Client: The site mixes nonpolar side chains with polar loops and exposed backbone, so a binder must cover greasy surface without stranding hydrogen-bonding groups. My target is an ankyrin repeat domain-containing protein from Enterobacteriaceae, possibly just one domain of it.

Target: MISRENNKNNLFRVKSKNGVLRCLKAGMDINMCNSKGQTALFTCNVPEAIQAMIDADIDIHHLDNDGNNALFYAQNVETVELLVSGDAANLLI

Starting minibinder, 86 residues: MREVEVEVPNPSLKKQAELMIEAGVRLLERKYGEPVRASIRIVEDPSGSNIVVIVRDLETGEELEIEAIGGSLSDEELEERLRRAQ

This is the structural model for those sequences.
């Protein structure tokens, strides 16, 4: 029986890099989706947590149930910057 | 040069375009370690809410292409994009 370690290790509520790392060590799938088909990349507003997700190879190109990517929902320049650098800048080598 | 006002044909996408432009400029400036002169090109998908911002470094010619994908496409447009992607 798979134990539900609810509430304390929740990728959709991380507020730090260490929060992301704890969720991964607990065996969570970095690409797990909420009921809207969104990964944690869609909802996170903490830059160091976003970077940690990108470093863990979260699917930046994932489309939610509305067909939108995470960049579509970004609300500040820093988030857009992280999403672009995790996708395009690494490929310029 | 902190804030750039940009005219976007679809005003509901204006804020997103401004964020994408500023992010692209910041990335180029960080890469080269100095202020960058850049040209901006904005392409809106007439059938949906997709917007592509292309930021070109005028000194190096490097282009960053940033795409915010909105799912408001018609079934016909989605089929065309899938066909072209193949």
């Amino acid at each position: 029986m798979i134990s539900r370690e609810n509430n304390k290790n929740n990728l959709f509520r991380v507020k730090s890099k260490n929060g992301v790392l704890r969720c991964l060590k607990a065996g969570m799938d970095i690409n797990m989706c909420n009921s809207k088909g969104q990964t944690a990349l869609f909802t996170c507003n903490v830059p160091e947590a976003i970077q940690a997700m990108i470093d863990a190879d979260i699917d930046i190109h994932h489309l939610d149930n509305d067909g939108n990517n995470a960049l579509f929902y970004a609300q500040n320049v820093e988030t857009v910057e992280l999403l672009v650098s995790g996708d395009a800048a690494n490929l310029l080598i | 040069m902190r804030e750039v006002e940009v005219e976007v044909p679809n005003p509901s996408l204006k804020k997103q375009a401004e964020l994408m432009i500023e992010a692209g400029v910041r990335l180029l400036e960080r890469k080269y370690g100095e202020p960058v002169r850049a040209s901006i090109r904005i392409v809106e998908d007439p059938s949906g809410s997709n917007i592509v911002v292309i930021v070109r470094d005028l000194e190096t010619g490097e282009e960053l292409e940033i795409e915010a994908i909105g799912g408001s496409l018609s079934d016909e447009e989605l089929e065309e994009r899938l066909r072209r992607a193949q």

Consultant: The structures are computed, and so is every verdict on whether binding rises, falls or holds; nothing is measured. Initially, the binder's first helix lies against the target's Val77, Val80, Glu81 and Val84, while its third strand hydrogen-bonds to the target's Asn68 and Asn69. Each substitution is made in the binder and compared with the running best.

Client: Is p.Ala68Trp, in the third strand, predicted to make this a weaker binder?

Consultant: Yes, weaker. Alanine packs against the target's Phe72, whereas tryptophan leaves the binder without a reliable modelled placement. The indole may be too bulky, though that remains uncertain.

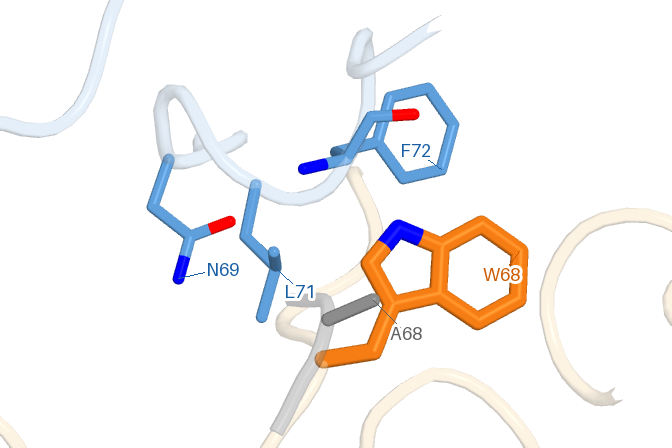
Close-up of p.Ala68Trp with target Asn69, Leu71 and Phe72, showing the old side chain in gray, the new in orange and target residues in blue. In every panel, a dashed line is a polar contact in that particular model; the text counts only contacts that most of the models share.

Client: Can you advise whether p.Ala68Leu weakens or strengthens the modelled grip?

Consultant: Neither, the predicted grip is essentially unchanged. Leucine meets the target's Phe72 as alanine does, while binder Ile66 loses target Leu71, so any gain may be offset. Alanine stays.

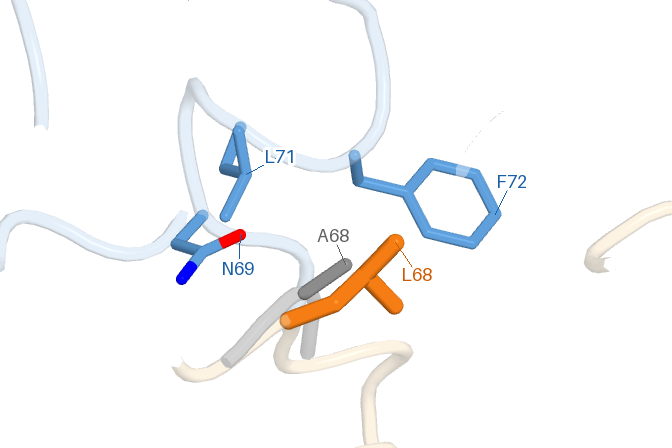
Binder p.Ala68Leu beside target Asn69, Leu71 and Phe72.

Client: Should the p.Met20Leu variant, altered in the first helix, bind more tightly than the running best?

Consultant: No, predicted binding is about the same. Methionine touches target Leu71, leucine touches Val80 instead, and binder Ile69 loses target Leu63. This looks like an even trade of nonpolar contacts, and methionine stays.

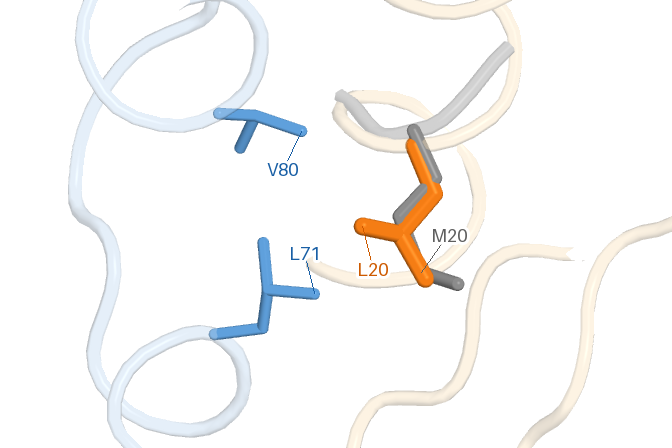
Binder p.Met20Leu with target Leu71 and Val80.

Client: State how p.Ala23Ile, in the same helix, alters the computed interaction.

Consultant: The predicted interaction is diminished. Alanine sits against target Val80 and Glu81, but with isoleucine the binder's position becomes uncertain. A branched side chain probably lacks room where the helices meet.

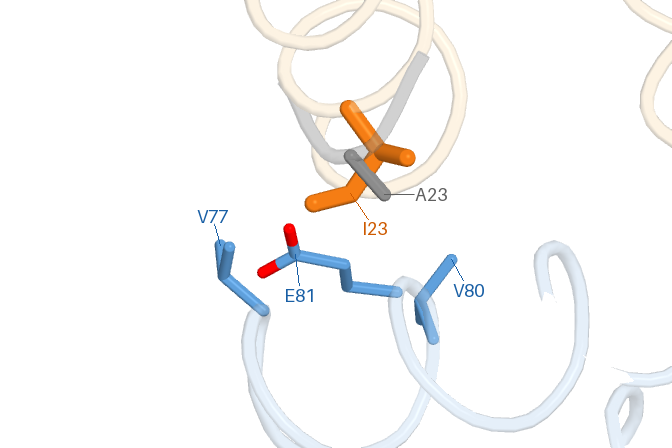
Binder p.Ala23Ile facing target Val77, Val80 and Glu81.

Client: Do you expect the target to be bound less tightly after p.Ser12Phe, early in that helix?

Consultant: No, more tightly, by prediction. Serine makes no lasting contact, while phenylalanine reaches the target's Phe72. Bringing the two rings together plausibly shields nonpolar surface from water. This variant becomes the running best.

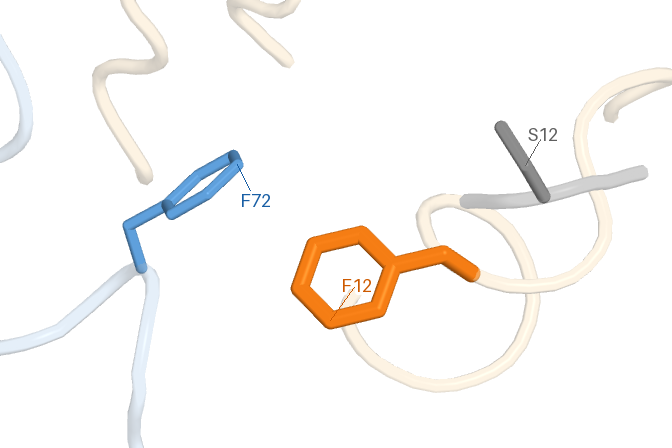
Binder p.Ser12Phe and target Phe72.

Client: Predict the effect on complex formation of p.Leu73Tyr, in the loop after the third strand.

Consultant: Complex formation is predicted to be favoured. Leucine has no steady partner on the target, whereas tyrosine packs against Asn68 and Phe72 and hydrogen-bonds to Asn68. A ring with a polar tip seems suited to this mixed patch. The running best now carries Phe12 and Tyr73.

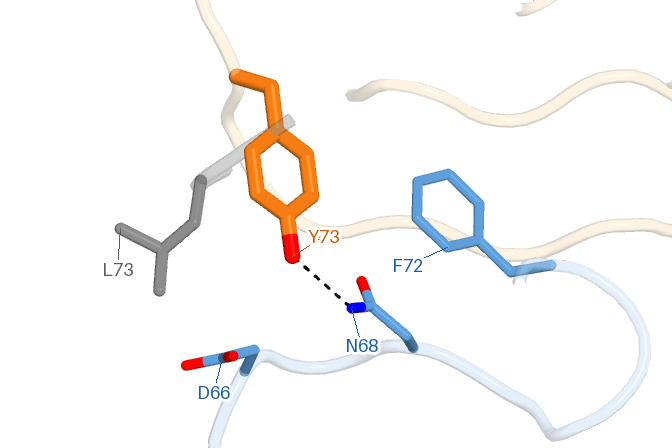
Binder p.Leu73Tyr near target Asp66, Asn68 and Phe72.

Client: Does p.Glu67Thr, in the third strand, make this a weaker binder in the model?

Consultant: Yes, predicted binding is weaker. Both residues hydrogen-bond through their backbone to target Asn69. Binder Leu64 loses its contact with target Leu92, but nothing at the substituted position explains the decline.

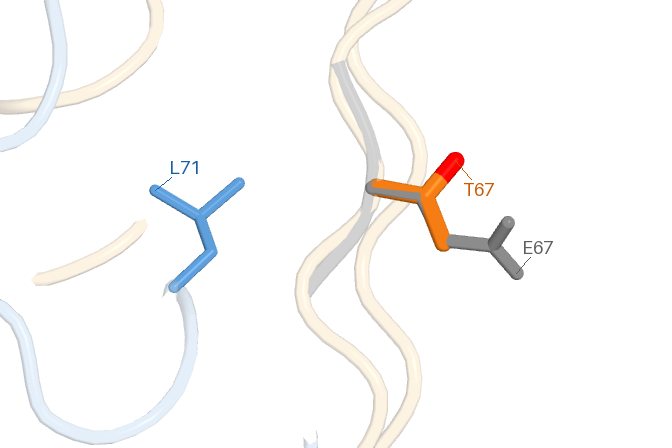
Binder p.Glu67Thr with target Leu71.

Client: Would p.Tyr73Phe, in the binder's loop, weaken or strengthen the predicted grip?

Consultant: It weakens the modelled grip greatly. The ring still meets target Phe72, and binder Ala68 gains contact there, but both the hydrogen bond and the packing with target Asn68 disappear. Since only the hydroxyl is removed, it appears to anchor this loop.

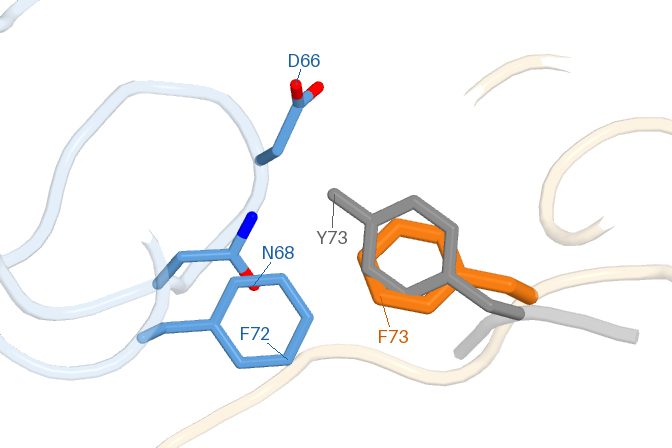
Binder p.Tyr73Phe near target Asp66, Asn68 and Phe72.

Client: Is the p.Ser49Met variant, altered in the second strand, expected to bind more tightly than the running best?

Consultant: No, predicted binding is far weaker. Serine only grazes target Phe72. Methionine packs against it, but binder Tyr73 loses its packing with both Phe72 and Asn68, so the new contact seems to displace a more valuable one.

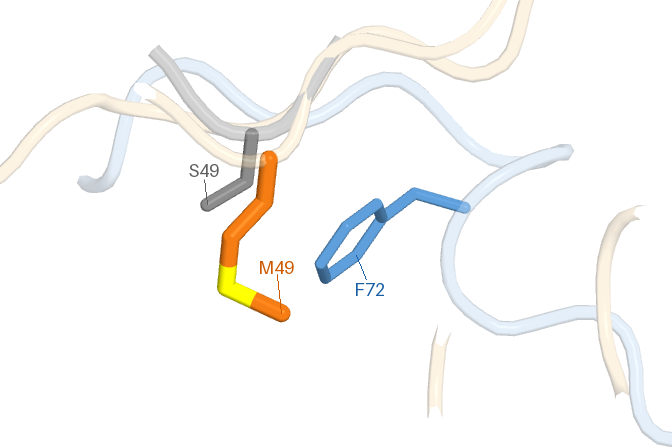
Binder p.Ser49Met and target Phe72.

Client: How does p.Gln16His, in the first helix, alter the computed interaction?

Consultant: The predicted interaction is sharply diminished. Glutamine hydrogen-bonds to the backbone of target Leu71 and Ala74. Histidine instead bonds to the backbone of Phe72 and packs against that residue, while binder Tyr73 stops packing against target Asn68. The ring apparently cannot reproduce the reach and geometry of glutamine's amide.

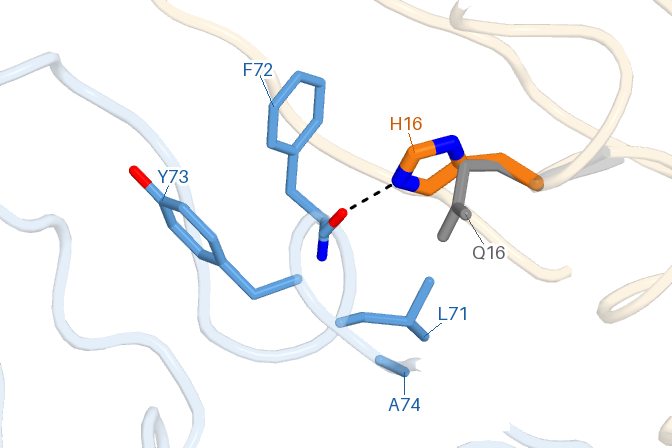
Binder p.Gln16His with target Leu71, Phe72, Tyr73 and Ala74.

Client: Should the target be bound less tightly after p.Leu64Glu, in the third strand?

Consultant: Yes, much less tightly, according to the prediction. Leucine rests on target Leu92, whereas glutamate merely brushes Val84. A carboxylate is probably poorly accommodated among these nonpolar side chains.

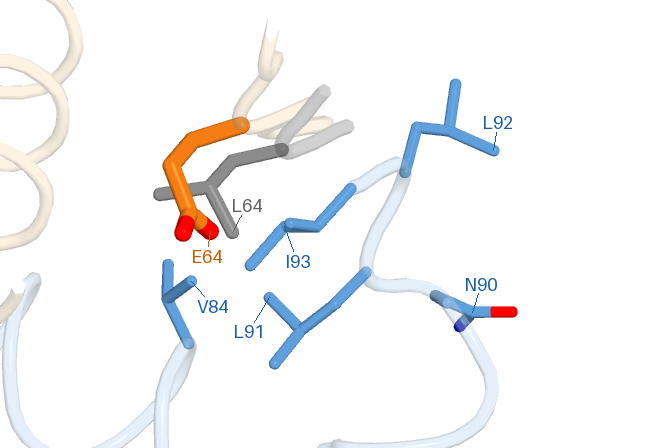
Binder p.Leu64Glu with target Val84, Asn90, Leu91, Leu92 and Ile93.

Client: Predict what p.Glu65Arg, next along that strand, does to complex formation.

Consultant: It is predicted to leave complex formation essentially unaffected. Glutamate's backbone hydrogen-bonds to target Asn90, and arginine keeps a link there, backbone to backbone, which may explain why reversing the charge matters little. Binder Leu64 loses target Leu92 without evident cost. Glutamate stays.

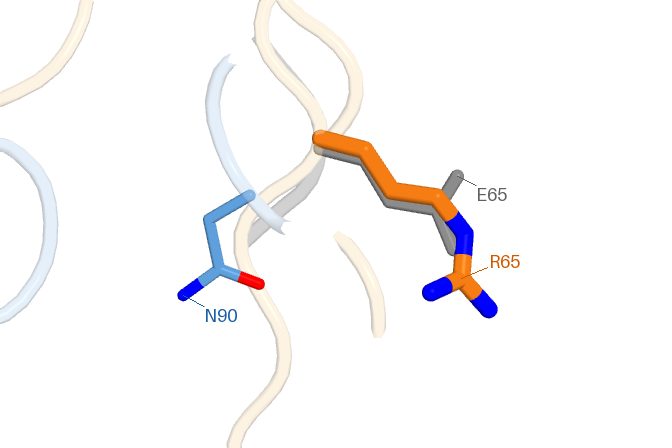
Binder p.Glu65Arg and target Asn90.

Client: Is p.Glu63Met, also in that strand, predicted to make a weaker binder?

Consultant: Yes, far weaker. Glutamate hardly reaches target Leu92; methionine packs against it while binder Leu64 lets go. That exchange does not account for so large a predicted drop, since the previous variant tolerates the same loss.

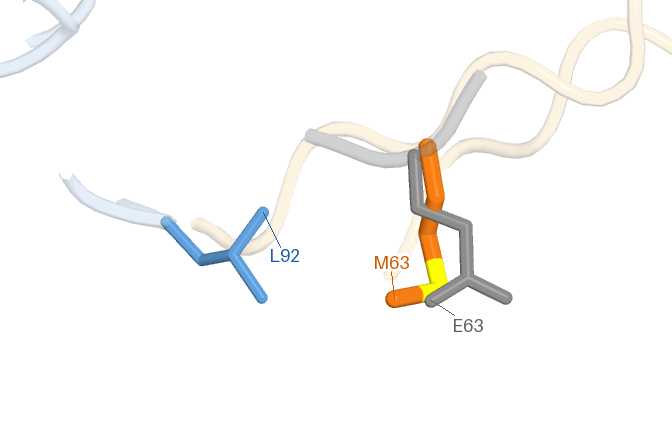
Binder p.Glu63Met and target Leu92.

Client: Can you advise whether p.Gln16Tyr, in the first helix, loosens or tightens the modelled grip?

Consultant: It loosens the predicted grip greatly. Glutamine's hydrogen bonds to target Leu71 and Ala74 vanish, and tyrosine only skims Phe72. Binder Phe12 and Tyr73 also lose target Phe72, and binder Met20 loses Leu71. As with histidine, a ring seems to disturb a spot suited to a slender amide.

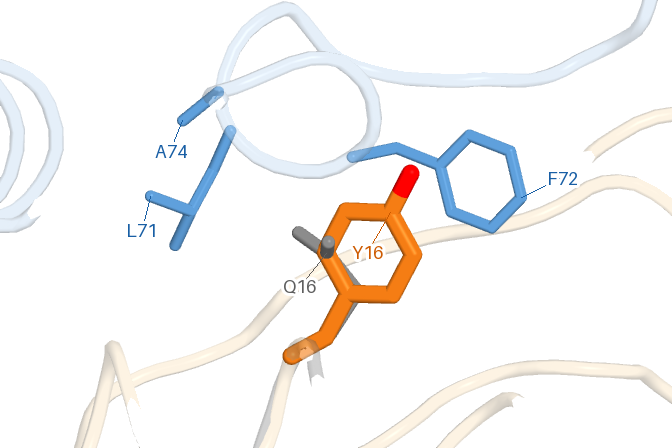
Binder p.Gln16Tyr with target Leu71, Phe72 and Ala74.

Client: Would the p.Phe12Lys variant, altered in that helix, bind more tightly than the running best?

Consultant: No, predicted binding is much weaker. Phenylalanine packs against target Phe72, while lysine, like the original serine, finds no stable contact. Binder Tyr73 also loses target Asn68, and binder Leu64 loses Leu92. The ring may therefore help hold other contacts in place.

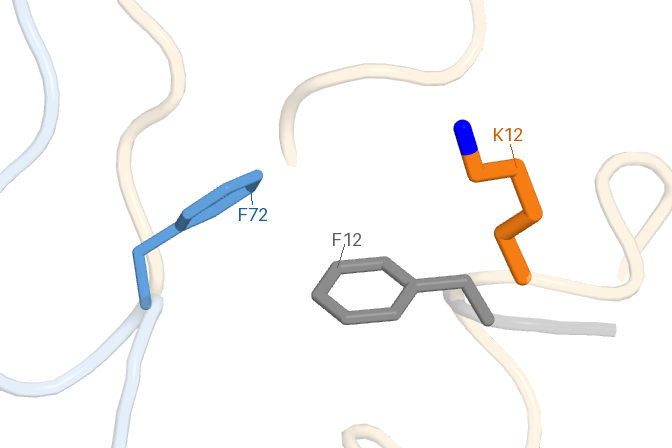
Binder p.Phe12Lys and target Phe72.

Client: State how p.Gly70Asp, in the third strand, alters the computed interaction.

Consultant: The predicted interaction is greatly diminished. Glycine lies just within reach of target Gly67, Asn68 and Phe72, and aspartate yields no trustworthy arrangement of the complex. There may be no room for a charged side chain, although the cause is uncertain.

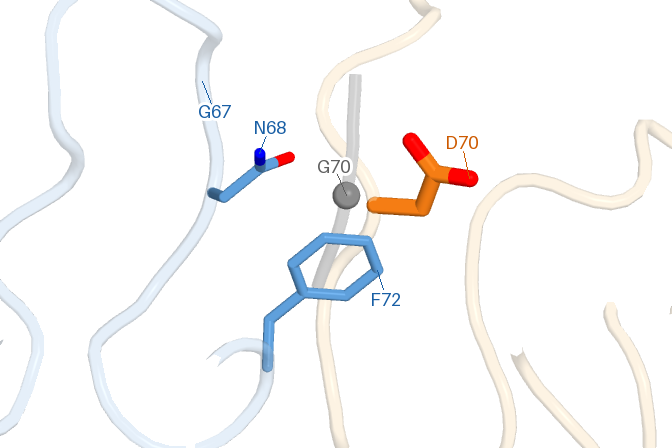
Binder p.Gly70Asp with target Gly67, Asn68 and Phe72.

Client: Do you expect the target to be held less tightly after p.Glu67Asp, in the same strand?

Consultant: Yes, far less tightly in the model. The backbone hydrogen bond to target Asn69 survives, and binder Leu64 shifts from target Leu92 to Leu91. Binder Glu65 gains a backbone-to-backbone bond with target Asn90, and binder Arg81 bonds to the target's Tyr73. These contacts do not explain the decline, though both replacements tried here are shorter than glutamate.

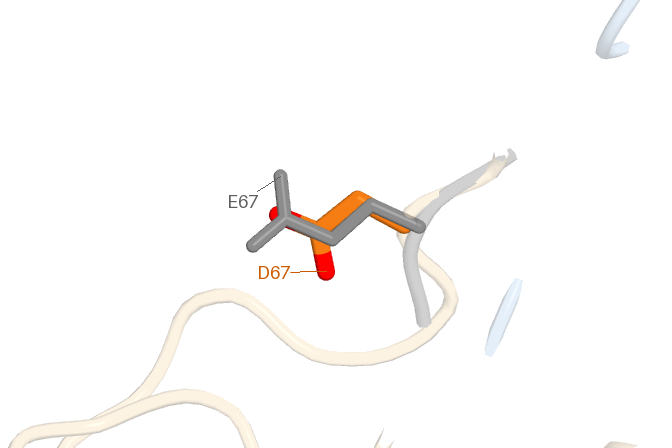
Binder p.Glu67Asp, with no target residue near enough to be drawn.

Client: Predict the effect on complex formation of p.Ala68Leu, now that the binder carries Phe12 and Tyr73.

Consultant: Complex formation is predicted to be favoured. In this background alanine only grazes target Asn69, Leu71 and Phe72, whereas leucine packs against Leu71 and Phe72. Binder Leu27 gains target Ser85 and binder Leu78 gains Phe72, though binder Leu64 loses Leu92. The same substitution is neutral in the starting design, so the added rings may create a space that leucine fills. This variant becomes the running best.

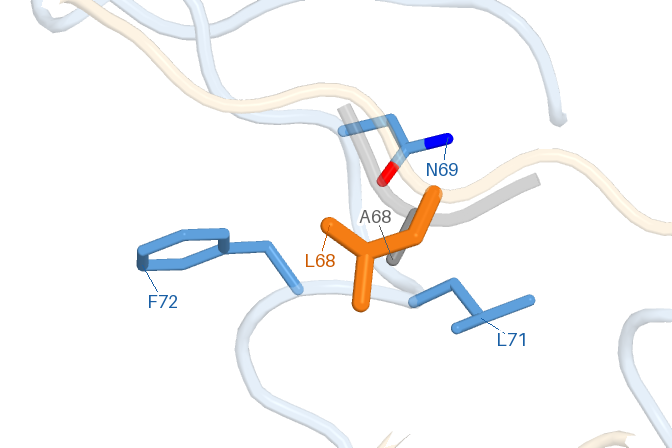
Binder p.Ala68Leu beside target Asn69, Leu71 and Phe72.

Client: Is p.Tyr73Glu, in the binder's loop, predicted to make a weaker binder?

Consultant: Yes, weaker. Tyrosine's hydrogen bond to target Asn68 and its packing with Asn68 and Phe72 all go, and glutamate forms nothing lasting. Taken with leucine and phenylalanine, this suggests the position needs ring and hydroxyl together. Tyrosine stays.

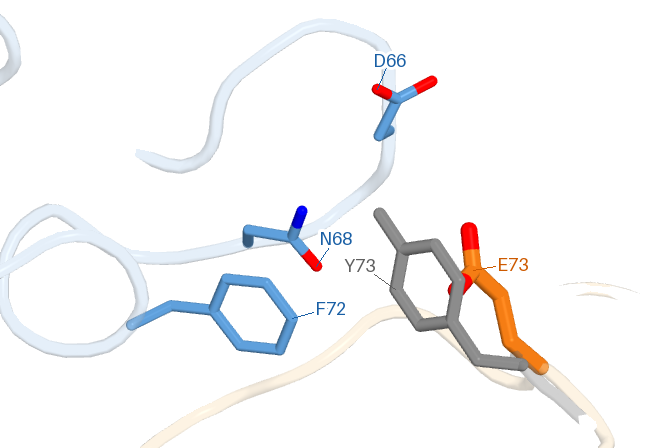
Binder p.Tyr73Glu near target Asp66, Asn68 and Phe72.

Client: Which design is best overall?

Consultant: The one combining p.Ser12Phe, p.Leu73Tyr and p.Ala68Leu. It is predicted to bind far better than the starting design, and its interface is modelled with confidence.

Its sequence: MREVEVEVPNPFLKKQAELMIEAGVRLLERKYGEPVRASIRIVEDPSGSNIVVIVRDLETGEELEIELIGGSYSDEELEERLRRAQ

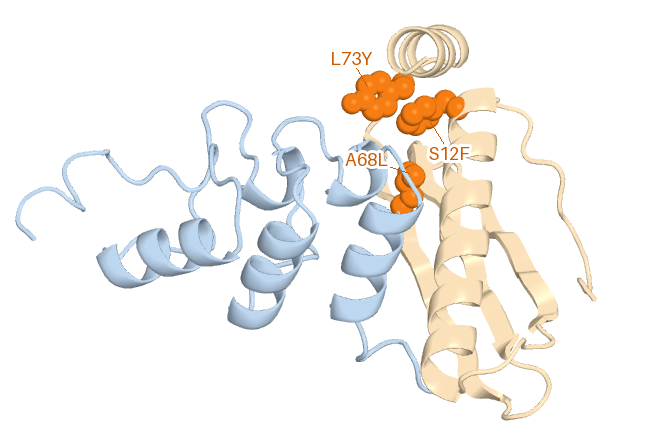
The whole final complex, with the target pale blue, the binder pale orange and side chains that differ from the start as orange spheres.

Client: What does this target want from a binder?

Consultant: The predictions favour surrounding the target's Phe72 with well-fitted side chains: an aromatic ring at binder position 12, leucine at 68 once the neighbouring rings are present, and tyrosine at 73, whose hydroxyl appears to secure target Asn68. Binder Leu78 and Arg81, in the second helix, complete that cluster. They also favour glutamine at binder position 16, bonding to the backbone of target Leu71 and Ala74.

Along the binder's first helix, Leu19, Met20, Ala23 and Leu27 supply nonpolar packing, while Arg26 and Arg30 form salt bridges with target Glu81; of these, only positions 20 and 23 are tested. In the third strand, binder Glu67, Ile69 and Gly71 use their backbone to hydrogen-bond with target Asn69 and Asn68.

On the binder, the predictions favour keeping Ala23 and Gly70 small and retaining Glu63 and Glu67, although the contacts leave those two glutamates unexplained. They argue against rings at 16, tryptophan at 68, methionine at 49, and the charged replacements tried at 12, 64 and 73. Above all, they favour adding contact with the target's Phe72 only where it spares the nearby hydrogen bonds and packing.